Reshaping a nanobody against guanylate kinase

The target is guanylate kinase from Chlorobium luteolum: MAEEIERVGRLVVFSAPSGTGKSTIARRVLERFPSMRFSVSATTRPMREGEVDGVNYHFLSKEDFESEIRNGGFIEHEFFFGNHYGTLLQKTREAMAQGTDLLLDLDVKGAMNLKKLFPDSSLLVFLAPPSMDVLKERLQSRKSEDEESLKLRLERARLELGFADRFDTVIINDTLEDAVEAVILAISNFLSTKQTT

The starting binder is a 115-residue nanobody: QVQLQESGGGLVQPGGSLRLSCAASGSISNIYLMGWYRQPPGKQREWVATILGGEIIVYADSVKGRFAISRDNAKNTVYLQMNDLKPEDTAVYYCNAVYNGVRSWGQGTQVTVSS

Predicted complex (target, then binder):
Amino acid sequence: MAEEIERVGRLVVFSAPSGTGKSTIARRVLERFPSMRFSVSATTRPMREGEVDGVNYHFLSKEDFESEIRNGGFIEHEFFFGNHYGTLLQKTREAMAQGTDLLLDLDVKGAMNLKKLFPDSSLLVFLAPPSMDVLKERLQSRKSEDEESLKLRLERARLELGFADRFDTVIINDTLEDAVEAVILAISNFLSTKQTT
Amino acid sequence: QVQLQESGGGLVQPGGSLRLSCAASGSISNIYLMGWYRQPPGKQREWVATILGGEIIVYADSVKGRFAISRDNAKNTVYLQMNDLKPEDTAVYYCNAVYNGVRSWGQGTQVTVSS
């Protein structure tokens, strides 16, 4: 595997409660590490005009997606508004074999499973708000939601924060620039470490 | 970079109490995550409690209601108040912290609940 490639690609996983600013930080990371690629998810959603298979998503039939579920082919998967979404294990392995570093956006359970599969080749980063009060304020200001939906999102966020200690590192997104620099440092340190020691 | 030093372990009778302390040192201004793990005799290390920066607190089910984690941010010190101790709580208790993406562990302190 590594005989023809100087290094095997590594996995950087972000998890964060909704409203923590994860997508902004992810963009900044991809700008700083231009050879890093964002992981392409699989979906049963029909491809829309202008989308390209393997670029926007790996578009699968429902039958093929369900077959992959039965065969253990997903690092994680979920069902959302009538369609399946997931992270394909084989596509992840293929990118790593080619020496490509991947950035993945997974929920806390998916992150735990990825770490079991790739203990030495993965960095789990949990992005956290400074407090539940700040998270509540951010959720209220970004989208108008009814009170019940907001309550459910905050309850989900509290449960997700209970998993933070299982991650390799936890970064507070209070000041965006501080959070970006902390994430970049953690990734730089990880990428400079040999996979076996 | 963060160095952790536990204290407060010892021998106690069932039903008794102990308070563990863990001080973090080094050139640090804010440690977001601090917490406690324990390793019972002959078993794997297990999570006990975590406190996150905004004072979000999470406990393992086995200690909920009996243990209380707290933090003095000015001293970068985390505490574990252990009440109603049982023989099953006998373990080496380890402090941990995460600072600038790096997780650090203390050396551990022995807690023994006599039978």

Numbering runs sequentially along each chain, without an antibody scheme. Here, residues numbered up to 115 are the binder's, and all higher numbers are the target's.

The site spans the target's Ala128 to Met132, a helical stretch from Arg158 to Arg166, and a loop leading into the strand Val170 to Ile172. At the start, the target's Asp165 takes hydrogen bonds from the binder's Thr50 and Asn96 and forms a salt bridge with Arg103. The binder's Tyr32, Leu33 and Ile56 cover greasy patches nearby.

Every structure and outcome here is a computed prediction, untested in the lab. In each round, a script makes substitutions in the best design so far, the incumbent, and the variant is compared with it.

What does L52R do in CDR2? It is predicted to diminish binding. Leu52 only brushes the target's Leu161 and Ala164, and the arginine variant has no reliable placement. A long, charged side chain probably suits this nonpolar spot poorly. The starting design stays.

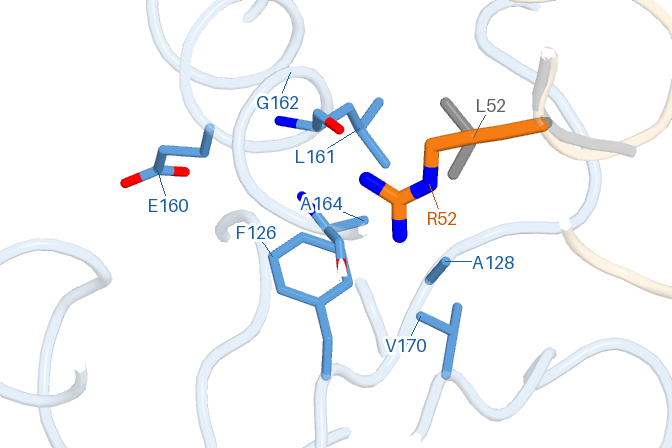
L52R, overlaid on the earlier pose near Leu161 and Ala164, with the old side chain gray, the new one orange and the target's residues blue. Only one of the repeated predictions is pictured each time, with dashes for its possible hydrogen bonds; only those that persist from model to model count as bonds in the text.

How about G53L, next door? The modelled interaction gets much stronger, making this the incumbent. Gly53 hardly reaches the target's Pro130, whereas leucine packs against Pro130, Ser131 and Leu161, plausibly burying surface that glycine leaves open. Leu52 now meets Leu161, and Glu55 gains contact with Met132 and a salt bridge to Arg158, though Tyr32 loses its hold on Ala128, Pro129 and Val170.

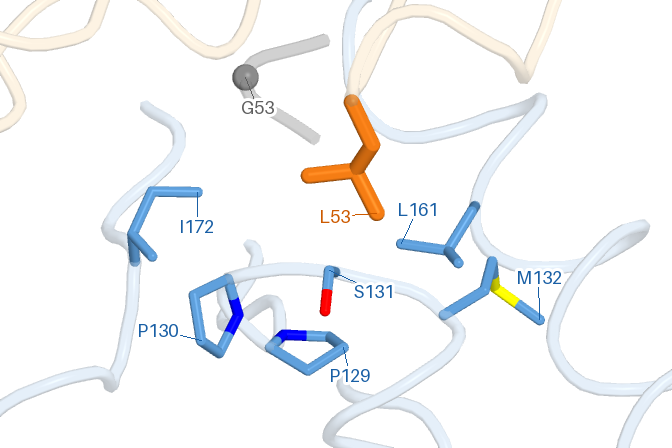
G53L beside the target's Pro130, Ser131 and Leu161.

What happens with L33W in CDR1? A large predicted loss follows, and the variant is dropped. Leu33 lies against the target's Asp165 and Val170, while the tryptophan version finds no convincing pose. The double ring is probably too bulky for that space.

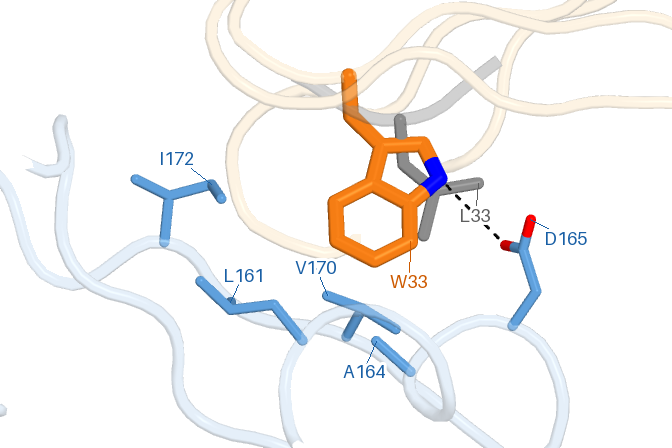
L33W with the target's Ala164, Asp165 and Val170.

How does I28T/L52A/V58A/G101S fare? It brings a predicted gain and becomes the incumbent. In CDR3, Gly101 has a backbone hydrogen bond to the target's Thr169; serine instead rests on Ile171 and bonds to the backbone of Ile172, a natural job for a small polar residue beside a strand. Ala52 loosens the contact with Leu161, Ala58 keeps the one with Gly162, and position 28 stays clear of the target. Framework residues Tyr37 and Trp47 add contacts with Asp165. No single substitution can claim the credit.

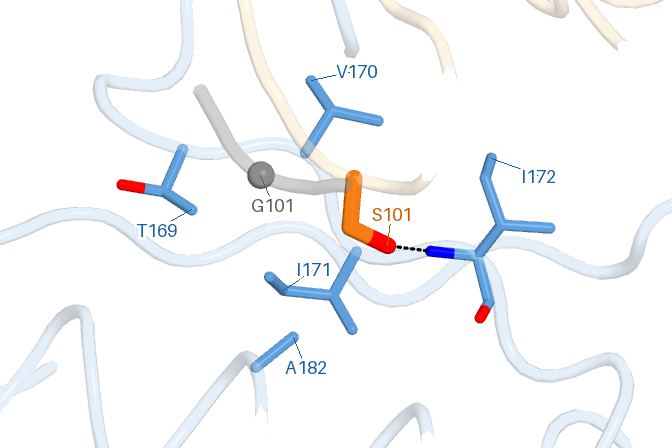
G101S beside the target's Thr169, Ile171 and Ile172.

And Y32G/L33T/A52P/S101K? The modelled interaction gets much weaker, with no dependable pose, so the incumbent stands. Glycine removes the ring that covers the target's Pro130 and Ile172, and threonine shortens the side chain on Ala164 and Asp165. Proline constrains CDR2, and lysine puts a long, charged chain by Ile171. Any of these could be responsible.

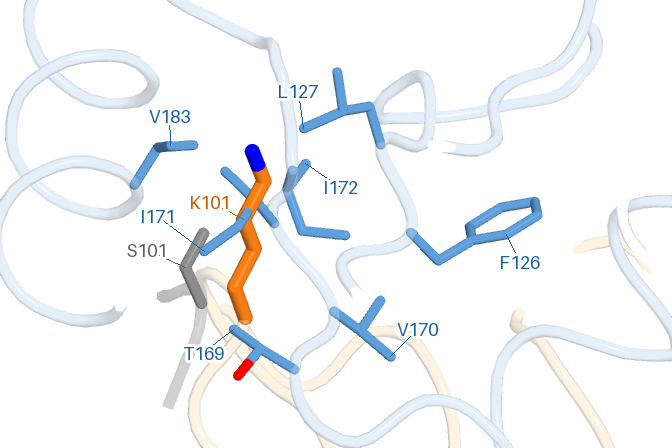
S101K, overlaid on the earlier pose near the target's Ile171 and Ile172.

What comes of V98I/N100G in CDR3? Predicted binding is about the same, and the pair is not kept. Isoleucine sits on the target's Val170 as valine does, while position 100 goes from no steady contact to grazing Ile172. Tyr32 gains contacts as Leu53 and Glu55 lose some, which may even out.

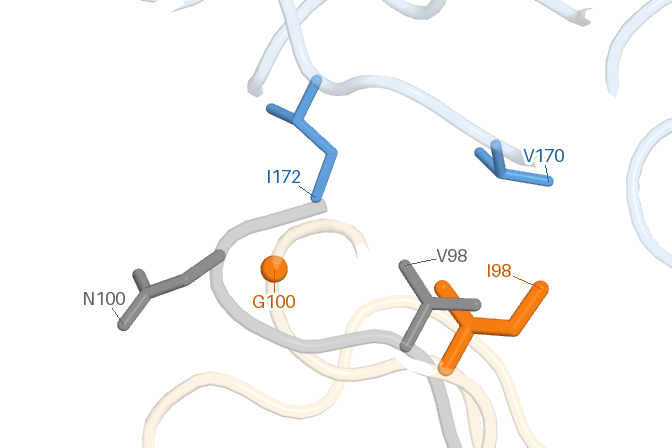
V98I/N100G near the target's Val170 and Ile172.

Where does N30G/L53G/V98I/S101G land? It is a predicted loss and is set aside. Gly53 gives up leucine's packing, by now on the target's Ser131, Met132 and Leu161, and Gly101 trades the Ile171 and Ile172 contacts for the old bond to Thr169. Position 30 remains off the target and position 98 stays on Val170, so the two reversions are the likelier causes.

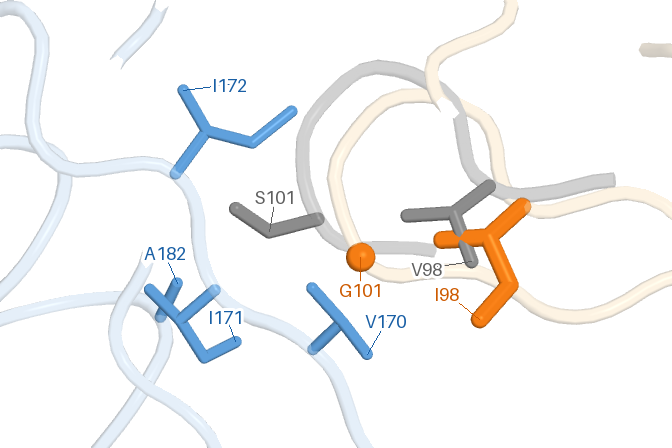
S101G/V98I along the target's Val170, Ile171 and Ile172.

What about Y32H/G35R/L53I/A58T? This set is predicted to diminish binding sharply and goes no further. Gly35 lies just within reach of the target's Asp165, and arginine there may crowd the site despite its complementary charge. The other substitutions alter the residues facing Pro130, Met132 and Gly162. With no trustworthy pose, their effects cannot be separated.

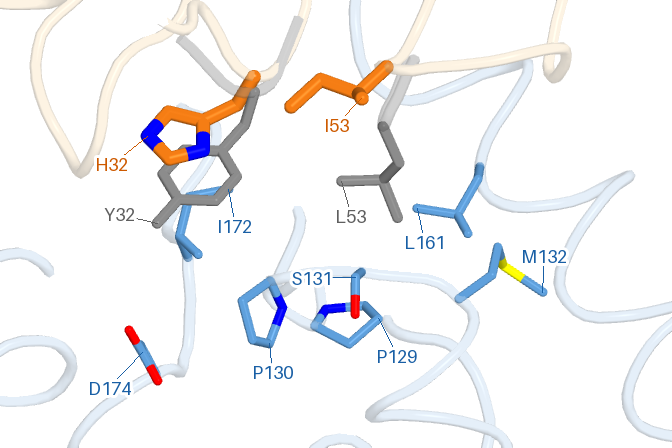
L53I/Y32H, overlaid on the earlier pose near the target's Pro130, Met132 and Ile172.

What is the effect of R103S alone? The predicted loss is large, and Arg103 stays. In the incumbent, this CDR3 arginine forms a salt bridge with the target's Asp165 and hydrogen bonds to the backbone of Asp165 and Phe167. Serine has neither the charge nor the reach, which probably explains why the variant has no settled position.

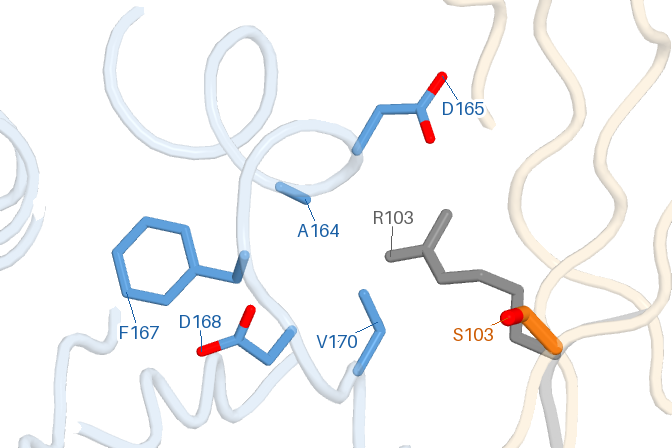
R103S, overlaid on the earlier pose near the target's Asp165 and Phe167.

How does A52I/L53K/V98I/S101G compare? It comes out roughly level in predicted binding, leaving the incumbent in place. Ile52 packs on the target's Leu161, which alanine only skims, and Lys53 exchanges leucine's packing for a hydrogen bond to the Pro130 backbone. Ile98 keeps Val170, Gly101 only brushes the strand, and Asn96 loses its bond to Asp165. Apparently Leu53 and Ser101 can be replaced when other contacts compensate.

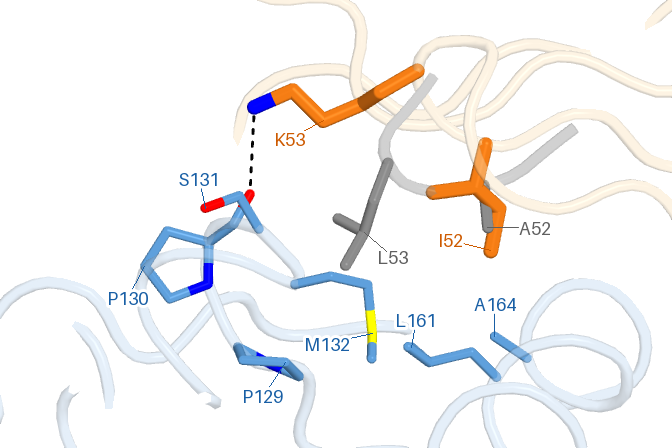
L53K/A52I beside the target's Pro130 and Leu161.

What follows from L33H/T50N/N96H/V98Y? Predicted binding falls steeply, and the variant is discarded without a credible pose. Thr50 and Asn96, both hydrogen-bonded to the target's Asp165, are replaced together, while rings take over from the aliphatic side chains on Ala164 and Val170. The new residues can form hydrogen bonds too, but perhaps not in this space.

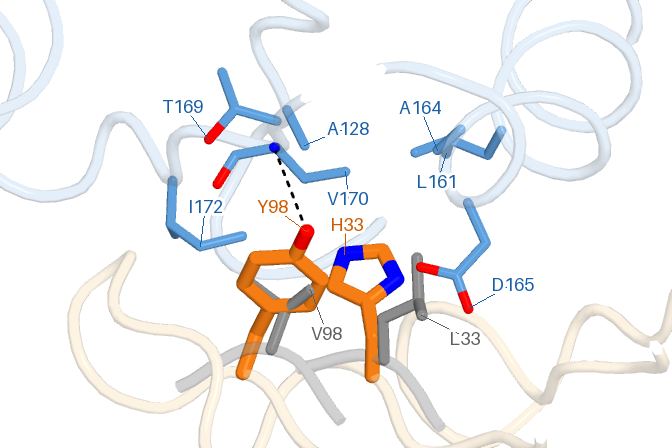
L33H/V98Y near the target's Ala164, Asp165 and Val170.

And T28S/L53G/A58D/S101G? The modelled interaction weakens greatly, so nothing carries forward. Position 28 has no contact to lose, but the glycines remove the side chains on the target's Met132 and Ile171. Aspartate also puts a charge against Gly162, near the acidic Asp165. That may add to the damage, though the pose is too uncertain to tell.

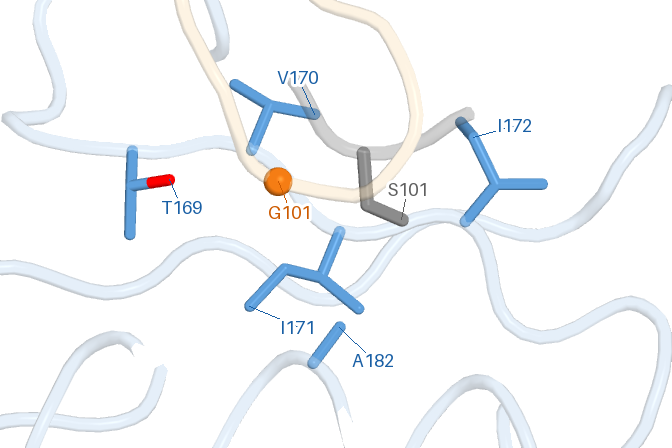
S101G by the target's Thr169, Ile171 and Ile172.

What does T28S/M34W/L53G/S101G give? It gives a large predicted loss and is also dropped. The same glycines appear, now with tryptophan at position 34, where methionine has no lasting target contact. That residue usually points into a nanobody's core, so extra bulk could distort CDR1, but there is no reliable pose to confirm it.

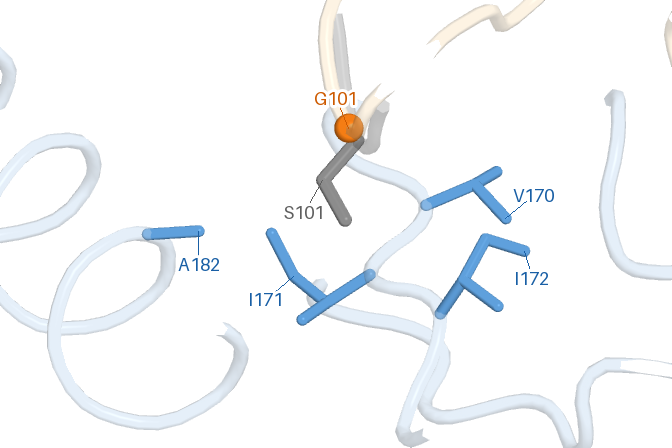
S101G, overlaid on the earlier pose near the target's Ile171 and Ile172.

How does L33N/S101V turn out? The pair is predicted to diminish binding heavily, and the incumbent remains. Asparagine puts a polar amide where leucine covers the target's Ala164 and Asp165, and valine lacks serine's hydroxyl beside the Ile172 backbone. Either mismatch might explain why no clear binding position emerges.

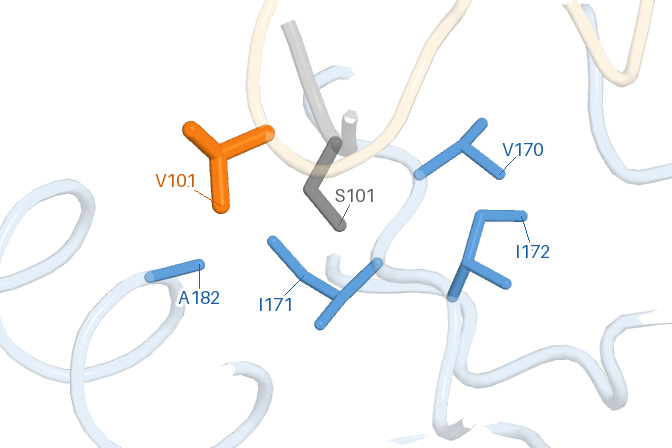
S101V, overlaid on the earlier pose beside the target's Ile171 and Ile172.

What changes with N30G/A52V? This pair is predicted to boost binding and takes over as the incumbent. Valine packs against the target's Leu161, which alanine scarcely reaches, while position 30 stays out of contact. Tyr32 regains Ala128 and Pro129, including the backbone hydrogen bond, though Leu53 loses Met132 and Leu161, and Glu55 loses Met132. The snugger nonpolar fit at 52 is a plausible cause, but Gly30 could also act by reshaping CDR1.

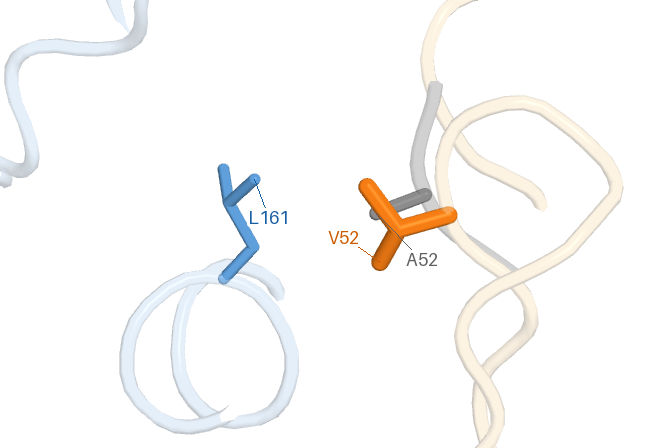
A52V beside the target's Leu161.

What about G35F/A58V? The modelled interaction gets far weaker, with no stable placement, and the pair is rejected. Position 58 faces the target's Gly162 and accommodates valine in the starting design. Suspicion therefore falls mainly on phenylalanine, which adds a ring where Gly35 sits close to Asp165.

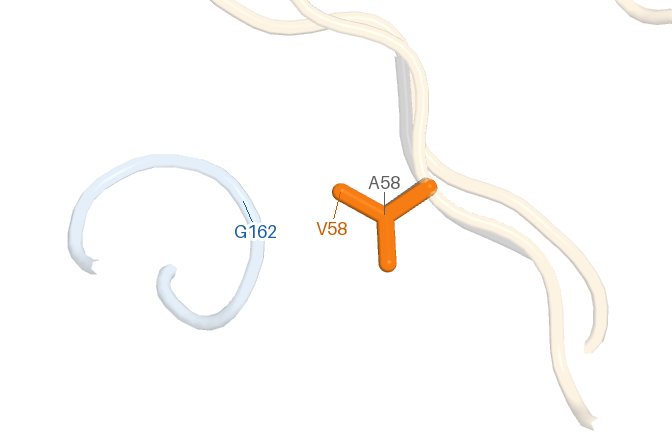
A58V, overlaid on the earlier pose by the target's Gly162.

What does I57E/N100R do? Predicted binding hardly moves, so the incumbent holds. Neither residue at position 57 engages the target, and Arg100 grazes the target's Ile172 just as asparagine now does. Both new charges probably remain in solvent.

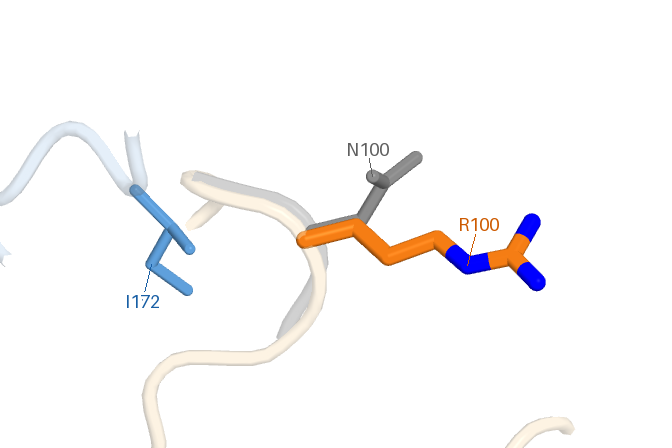
N100R near the target's Ile172.

And N100M by itself? The prediction is essentially unchanged, and the substitution is not adopted. Methionine makes the same glancing contact with the target's Ile172, suggesting that this position is too peripheral for a greasier side chain to matter.

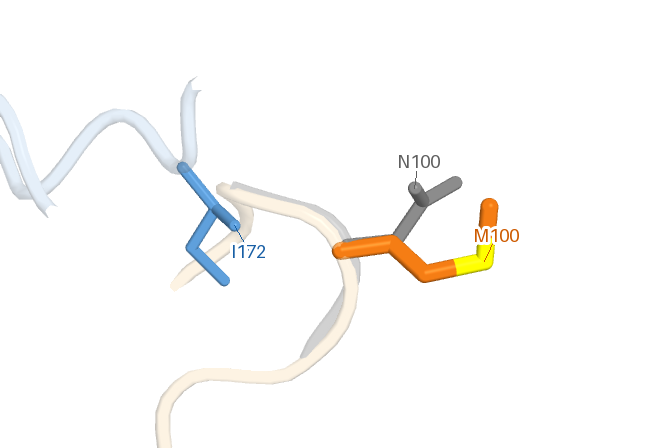
N100M near the target's Ile172.

The best design overall carries I28T/N30G/L52V/G53L/V58A/G101S. It has a confidently modelled interface and a large predicted gain over the start.

Its sequence is: QVQLQESGGGLVQPGGSLRLSCAASGSTSGIYLMGWYRQPPGKQREWVATIVLGEIIAYADSVKGRFAISRDNAKNTVYLQMNDLKPEDTAVYYCNAVYNSVRSWGQGTQVTVSS

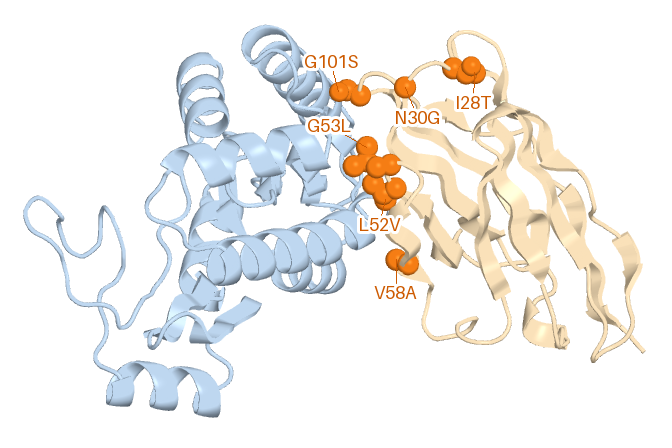
The final complex, with the target pale blue, the binder pale orange and side chains that differ from the start as orange spheres.

The predictions favor a binder that surrounds the target's Asp165 with polar partners: a long, positive Arg103 and compact hydrogen bond donors at Thr50 and Asn96, backed by Tyr37 and Trp47. Around that center, they favor well-sized nonpolar side chains: Leu33 on Ala164, valine at 52 on Leu161, Ile56 on Met132 and Leu161, and valine or isoleucine at 98 on Val170. Tyr32 spans Ala128 to Pro130 and Ile172. Leucine does much better than glycine at 53, beside Ser131, while Glu55 pairs with Arg158, and a small, polar Ser101 meets the Ile172 backbone. Positions 57 and 100 look permissive.

The clearest things to avoid are serine at 103, tryptophan at 33 and arginine at 52. On weaker evidence from combined substitutions, the predictions also disfavor polar residues at 33, bulk at 35, and reducing both 53 and 101 to glycine.